# Fitting a minibinder to a PqqD family protein

A tyrosine on a strand of the target, a PqqD family protein, meets the binder in two ways: its backbone pairs with the binder's strand, while the residue also lies against the binder's first helix.

Target sequence: MMQQLTLEMVIRRKKEISAADLGMEVAMLNEENGMYYALGEVGTRIWQLIENEVSIKTIVEQLLLEYEVEKDECEKDVFAFMDKMVASKLVYISNCI

Starting minibinder, 75 residues: FEIREYPPDEGLEEIFEMLYRRFMKLLKRARGKLSKEIRKAIREILKEIKEEVKKGKLSAKEIFEKFAALSKMIQ

Predicted structure:
Amino acid sequence: MMQQLTLEMVIRRKKEISAADLGMEVAMLNEENGMYYALGEVGTRIWQLIENEVSIKTIVEQLLLEYEVEKDECEKDVFAFMDKMVASKLVYISNCI
Amino acid sequence: FEIREYPPDEGLEEIFEMLYRRFMKLLKRARGKLSKEIRKAIREILKEIKEEVKKGKLSAKEIFEKFAALSKMIQ
Repeated sequence: MMQQLTLEMVIRRKKEISAADLGMEVAMLNEENGMYYALGEVGTRIWQLIENEVSIKTIVEQLLLEYEVEKDECEKDVFAFMDKMVASKLVYISNCI
Repeated sequence: FEIREYPPDEGLEEIFEMLYRRFMKLLKRARGKLSKEIRKAIREILKEIKEEVKKGKLSAKEIFEKFAALSKMIQ
């Protein structure tokens, strides 16, 4: 069902998603399925990082600069988060290029 | 990391309350940067949005857009 994510994969926001940037939190509406979502502090930061199309690798690199976390743990957490974002139909994912 | 999911097409008042609670956290953090009159105007706008939601005059998208606009005024 879900494909295995790699660091080279690129994440892009779906333009159909309505988002309210509420500071350290973001709330999003996916009109396609009528679901709405709220992200916590770190998830909100990731949402900000994908304002423009970026790779998962770039997301991990930026989070490592901003938070005290080990590389392997950060990668695992980002992959899990992105799996949820894709499953929630909030983002598109593609291979590099 | 945390994603909270909410049921589809639930009451618009529930959407308002979810956004309101989060917006109030932002407003509280920015309180010292905003004049008393600006904070009062923002609260009046929030009351107007709530009344429009109760009257069924706003879609979920419109509610999200209004809170996004308010947030930009603060940031």

The tyrosine is target Y36. Binder E2, R4, Y6 and D9 form backbone hydrogen bonds with target G40, A38, Y36 and G34, respectively, and the binder's first and third helices cover the neighbouring surface from target S18 to E31.

All structures and changes in binding described here are computed, not measured. Each step edits the best design so far, called the reference, and is compared with it.

## Step 1: A60V/F64Y

In the binder's third helix, A60 grazes target L29, and F64 rests against target S18, A27, M28 and L29. The A60V/F64Y variant is predicted to bind far worse and is dropped. It cannot be placed reliably on the target. Both edits add bulk, so crowding is plausible, but neither can be blamed alone.

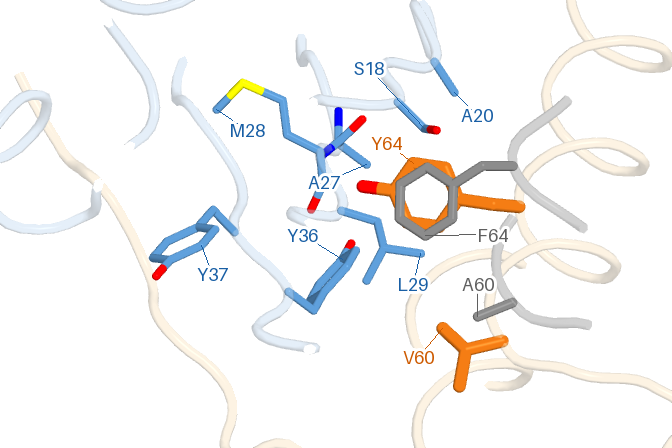
Binder edits A60V/F64Y near target S18, A27, M28 and L29, with old side chains in gray, new ones in orange and target residues in blue. Each close-up shows one of several predicted models, with close polar atoms joined by dashes; the text counts only contacts that most of the models share.

## Step 2: I3M/A68L

Binder I3, on the strand, sits among target Y37, L39, F81, K84 and M85, while binder A68, in the third helix, meets target A20. With I3M/A68L installed, the binder is expected to be inferior, and the reference stands. The modelled complex is too uncertain to show whether the flexible methionine or the larger leucine is responsible.

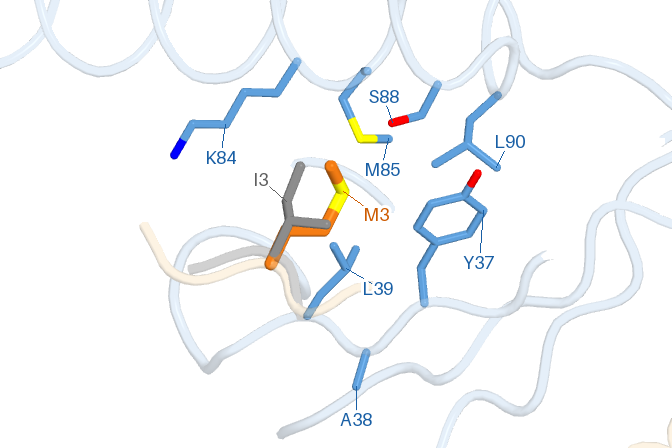
Binder edit I3M beside target Y37, L39, K84 and M85.

## Step 3: I15F

I15, in the binder's first helix, leans on target Y36. Swap in phenylalanine and the predicted binding ends up weaker, so isoleucine stays. No dependable bound arrangement emerges, though a rigid ring may need more room than the space beside the tyrosine allows.

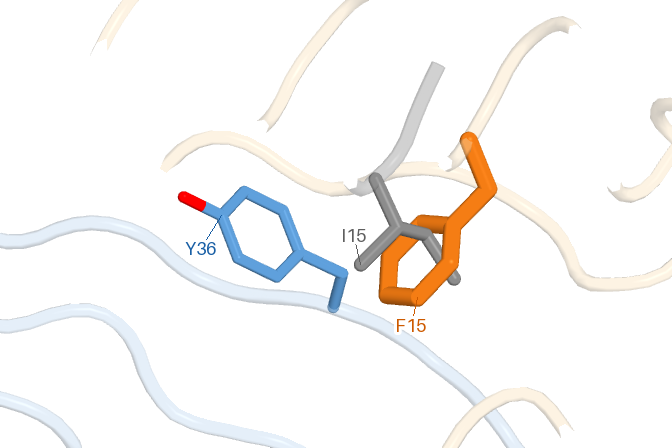
Binder edit I15F beside target Y36.

## Step 4: E2D/L26V

Binder E2, in the opening loop, bonds through its backbone to target G40, and binder L26, in the first helix, covers target L22 and G23. By the model's reckoning, E2D/L26V binds more weakly than the reference and is set aside. Both side chains become shorter, but without a trustworthy placement the cause remains open.

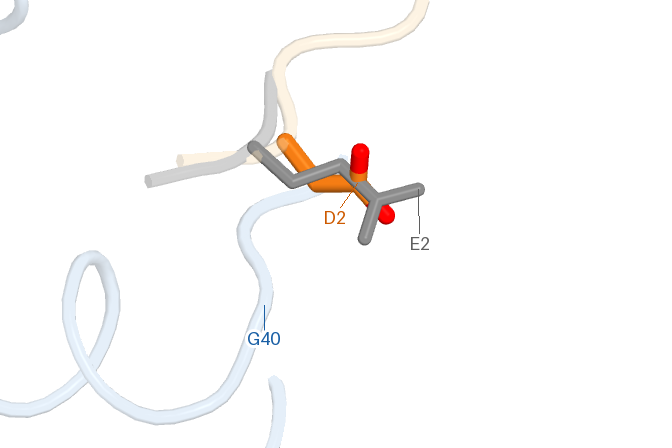
Binder edit E2D beside target G40.

## Step 5: R4V

R4, on the binder's strand, pairs with the backbone of target A38. Introducing R4V leaves the predicted affinity about the same, and the reference is retained. Valine preserves the hydrogen bonding, as might be expected of a main-chain interaction. Elsewhere, binder E10 reaches target Y36, while binder R29 leaves target M24.

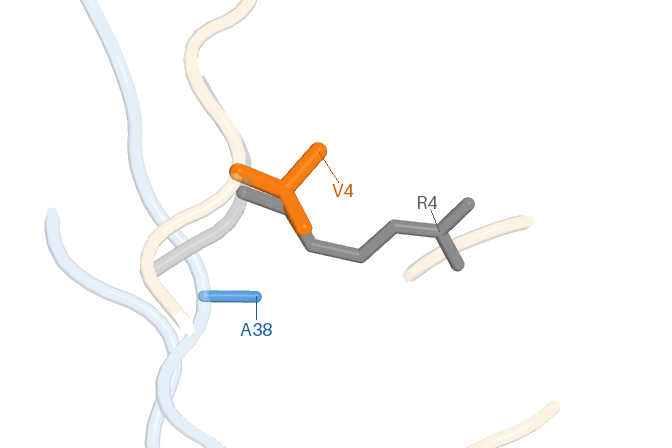
Binder edit R4V beside target A38.

## Step 6: E2N

Binder E2, the backbone partner of target G40, now changes alone. In the model, E2N renders the binder stickier toward the target, and the variant becomes the reference. The backbone bond persists, and binder K61 gains a salt bridge to target E31. Removing a negative charge from the loop may help, although the local contacts do not explain the gain.

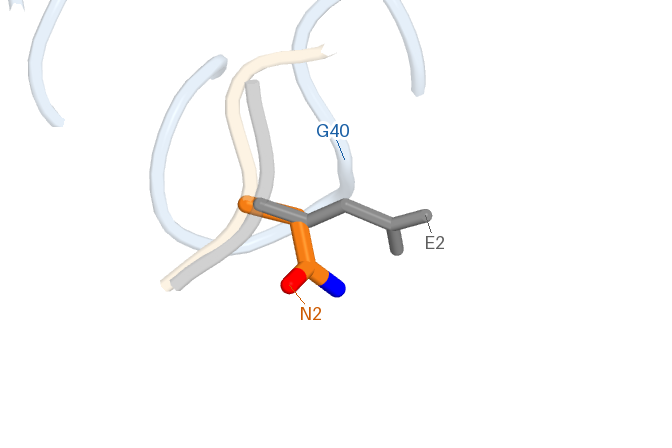
Binder edit E2N beside target G40.

## Step 7: E10M/K25N

Binder E10 lies in a loop without lasting target contact, whereas K25, in the binder's first helix, forms a salt bridge with target E25. The E10M/K25N variant is predicted to bind worse and is discarded. Binder M10 reaches target Y36, but binder N25 finds no steady partner and binder M18 loses target A27. The broken charge pair may outweigh the added packing, though the edits are not tested separately.

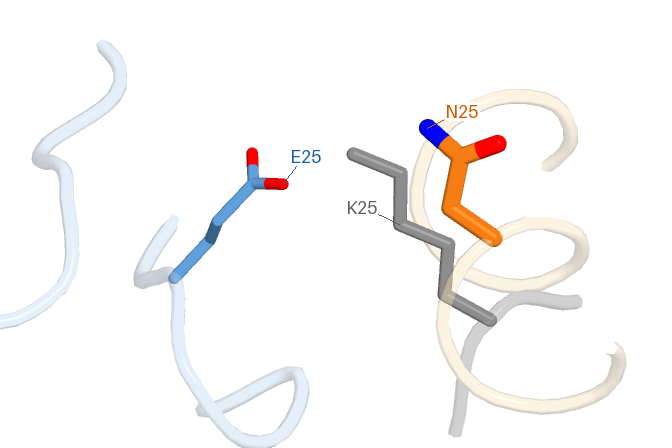
Binder edit K25N beside target E25.

## Step 8: P8M

P8, in the loop after the binder's strand, touches target M35. With P8M installed, the binder is predicted to be superior, and the edit is carried forward. Methionine lies against target L29, G34 and M35 and forms a backbone hydrogen bond with G34. Unlike proline, it offers a long nonpolar side chain and a free backbone NH, either of which could contribute. The gain comes even though binder Y6 loses target Y37 and binder K61 loses target E31.

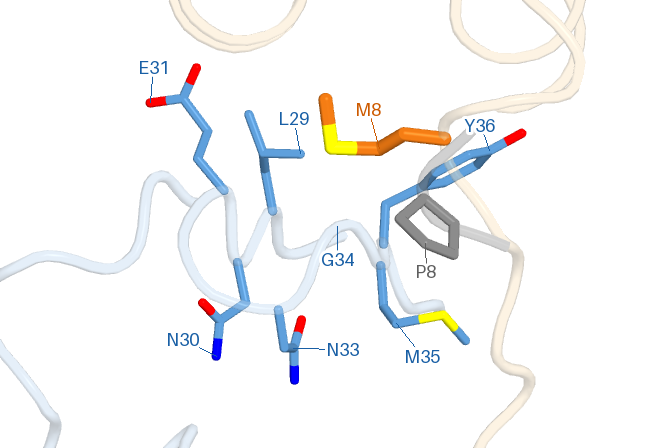
Binder edit P8M beside target L29, G34, M35 and Y36.

## Step 9: I3F

In the reference, binder strand residue I3 contacts target Y37, L39 and K84. Swap in phenylalanine and the design is expected to bind much like the reference, which is kept. The ring additionally reaches target F81, M85 and L90. The cost of accommodating it may offset that packing, so a broader contact need not be a better one.

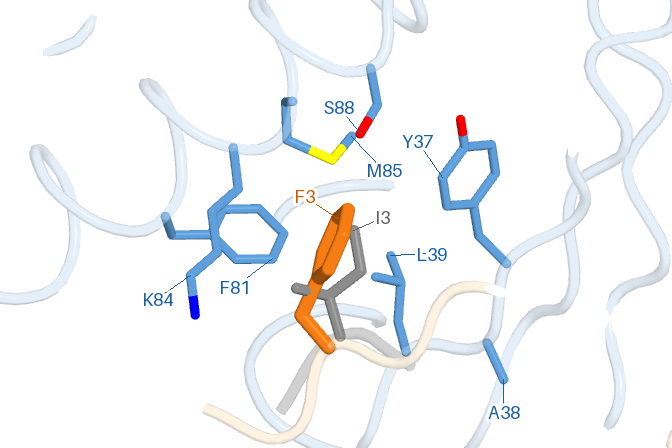
Binder edit I3F among target Y37, L39, F81, K84 and M85.

## Step 10: F64L

Binder F64 now lies against target S18, A27, M28, L29 and Y36. By the model's reckoning, F64L is a weaker binder, and phenylalanine stays. Leucine picks up target A19 and A20 and a backbone hydrogen bond to Y36, but gives up M28 and L29. Other contacts shift too, with binder M18 losing target A27 and Y36, and binder M8 losing target M35. A broad, flat ring probably fills this surface better than a branched chain.

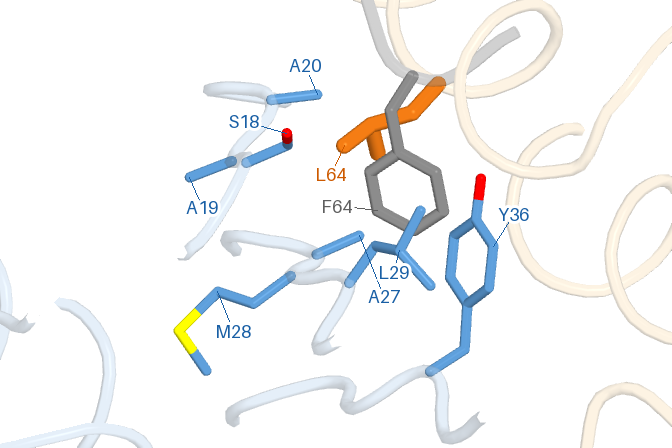
Binder edit F64L among target S18, A20, A27, M28, L29 and Y36.

## Step 11: F67H

F67, in the binder's third helix, only brushes target A20. Introducing F67H lowers the predicted affinity, so the edit is rejected. Histidine makes no persistent target contact. So small a contact change explains little, but the more polar ring may disturb the binder's own packing.

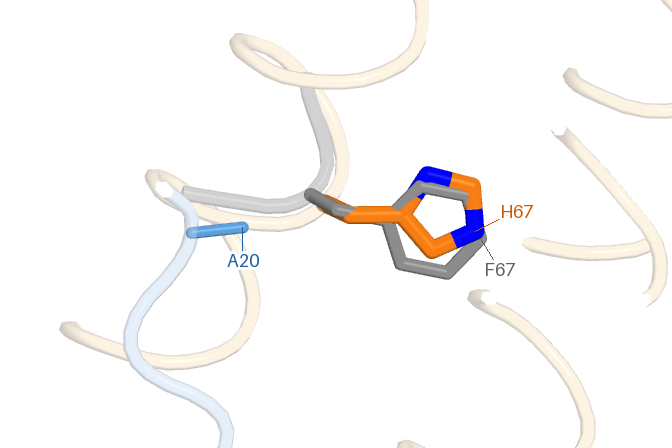
Binder edit F67H beside target A20.

## Step 12: M8E

Binder loop residue M8 covers target L29, G34 and M35 and bonds to the G34 backbone. M8E renders the modelled binder less sticky, and methionine is retained. Glutamate merely skims target G34 and Y36 and loses the backbone bond. Since it also has a backbone NH, the result suggests that this patch favors a nonpolar side chain and that removing proline is not enough.

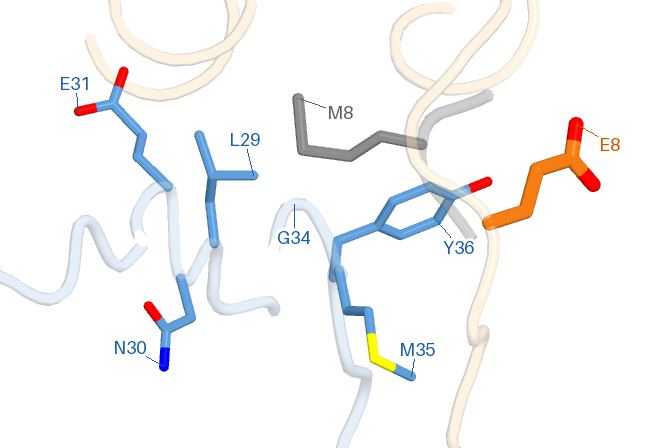
Binder edit M8E beside target L29, G34, M35 and Y36.

## Step 13: R22E

R22, in the binder's first helix, lies against target L22, E25 and A38 and forms a salt bridge with that glutamate. The R22E variant is predicted to bind far worse and is dropped. The new glutamate still touches target L22 but brings a like charge close to target E25, which also loses its bridge to binder K25. Repulsion is the likely cause, and a new bridge from binder R4 to target E25 does not make up for it.

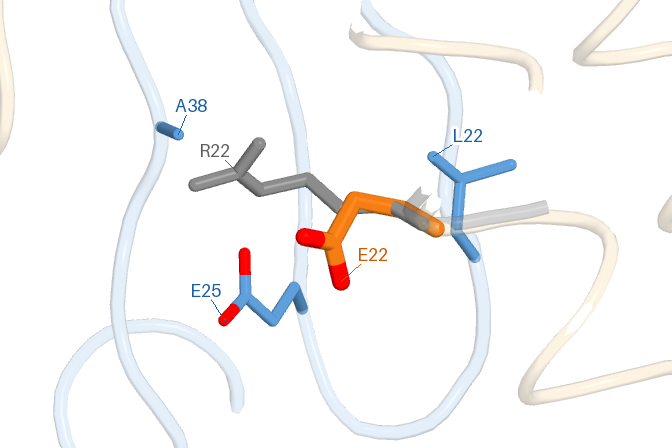
Binder edit R22E beside target L22, E25 and A38.

## Step 14: F64M

The ring of binder F64 spans target S18, A27, M28, L29 and Y36. With F64M installed, the binder is expected to be far inferior, and the reference holds. No credible bound geometry is available to inspect. Taken with the leucine result, this suggests that the position needs the shape of phenylalanine as well as its hydrophobicity.

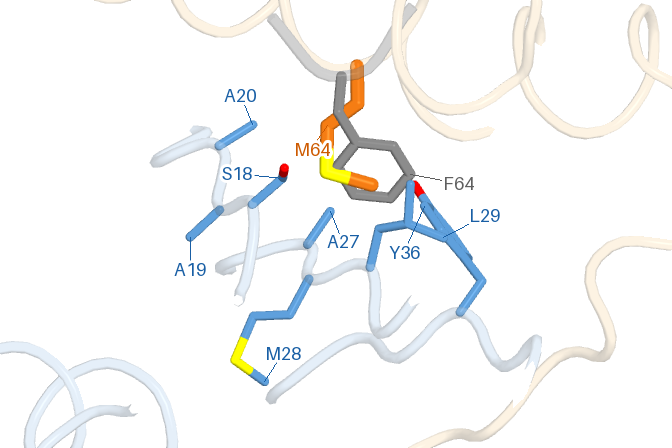
Binder edit F64M among target S18, A27, M28, L29 and Y36.

## Step 15: N2P/M8A

These edits flank the binder's strand, where N2 bonds to target G40 and M8 covers target L29, G34 and M35. Swap in N2P/M8A and predicted binding ends up weaker, so neither is kept. Proline, which lacks a backbone NH, loses the bond to target G40. Alanine keeps the bond to target G34 and still touches M35, but falls short of L29. Either loss could matter.

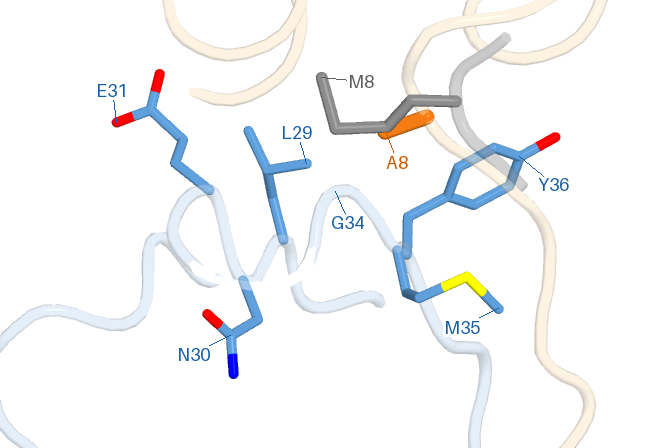
Binder edit M8A beside target L29, G34 and M35.

## Step 16: R4M

Binder R4 meets target A38 through the strand backbone. By the model's reckoning, the R4M variant binds about as well as the reference, which stays in place. Methionine preserves the pairing just as valine does, suggesting that the arginine side chain adds little here.

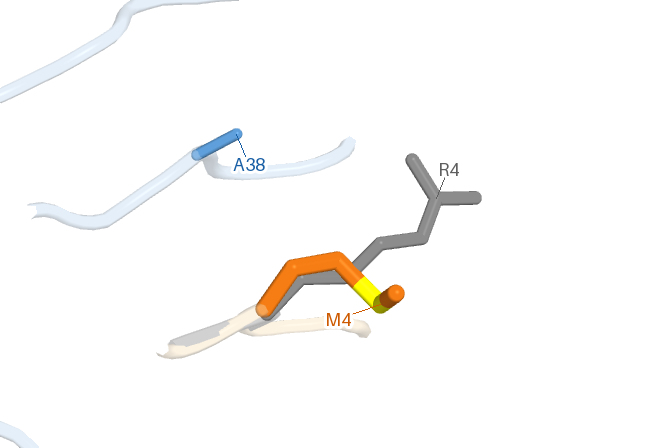
Binder edit R4M beside target A38.

## Step 17: F1S/R4E

F1, at the binder's N terminus, nestles against target V42, I46, D77, V78 and F81, while binder R4 pairs with target A38. Introducing F1S/R4E greatly raises the predicted affinity, and this variant becomes the reference. Serine touches only target F81, and glutamate keeps the backbone pairing. These contacts do not explain the improvement. Relief of strain at the terminus or a more suitable charge is conceivable, but neither edit can be credited alone.

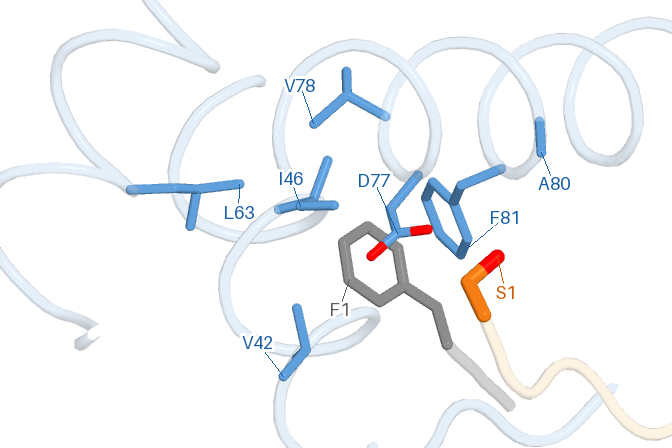
Binder edit F1S near target V42, I46, D77, V78 and F81.

## Step 18: A60W

A60, in the binder's third helix, now rests on target L29. In the model, A60W renders the binder far less sticky, and alanine stays. Tryptophan still meets target L29, and binder M8 gains contact with target E31. The large ring finds no new partner and may crowd the interface, though the contacts do not show this directly.

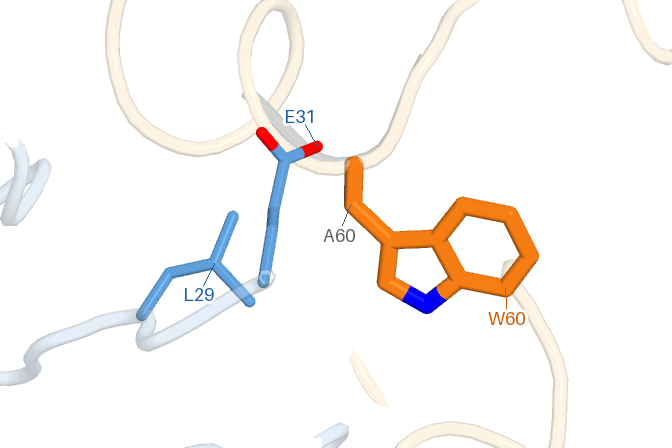
Binder edit A60W beside target L29 and E31.

## The resulting design

The best design carries F1S/E2N/R4E/P8M, from steps 6, 8 and 17. It is predicted to bind far better than the starting design, and its interface is modelled with confidence.

Final sequence: SNIEEYPMDEGLEEIFEMLYRRFMKLLKRARGKLSKEIRKAIREILKEIKEEVKKGKLSAKEIFEKFAALSKMIQ

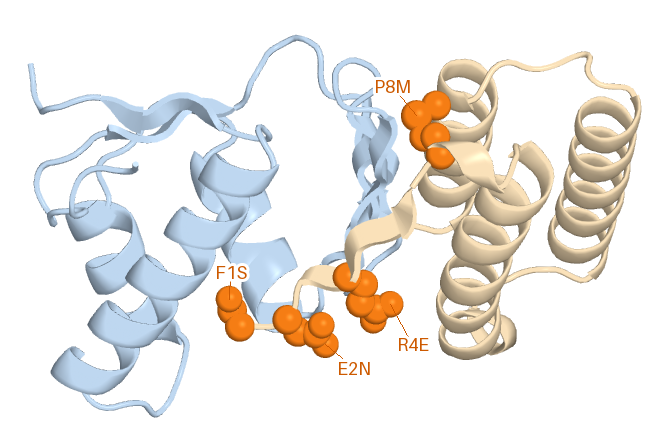
The final complex, with the target in pale blue, the binder in pale orange and the side chains changed by F1S/E2N/R4E/P8M as orange spheres.

## What this target wants

The predictions favor a binder that pairs its backbone with target G40, A38, Y36 and G34, here through positions 2, 4, 6 and 8. Asparagine is preferred to glutamate at binder position 2, and position 8 favors a long nonpolar side chain that reaches target L29 and M35. Binder position 3 accepts isoleucine or phenylalanine, and position 4 tolerates varied side chains. Serine at 1 and glutamate at 4 are supported as an improvement only together.

On the binder's helices, the predictions favor phenylalanine at 64 and 67, isoleucine at 15 against target Y36, and a small residue at 60. They also favor positive charge facing target E25, most clearly at binder position 22 and possibly at 25.

The changes to avoid, on these predictions, are an acid at binder position 8 or 22, a bulky ring at 15 or 60, histidine at 67, and an aliphatic replacement for the ring at 64.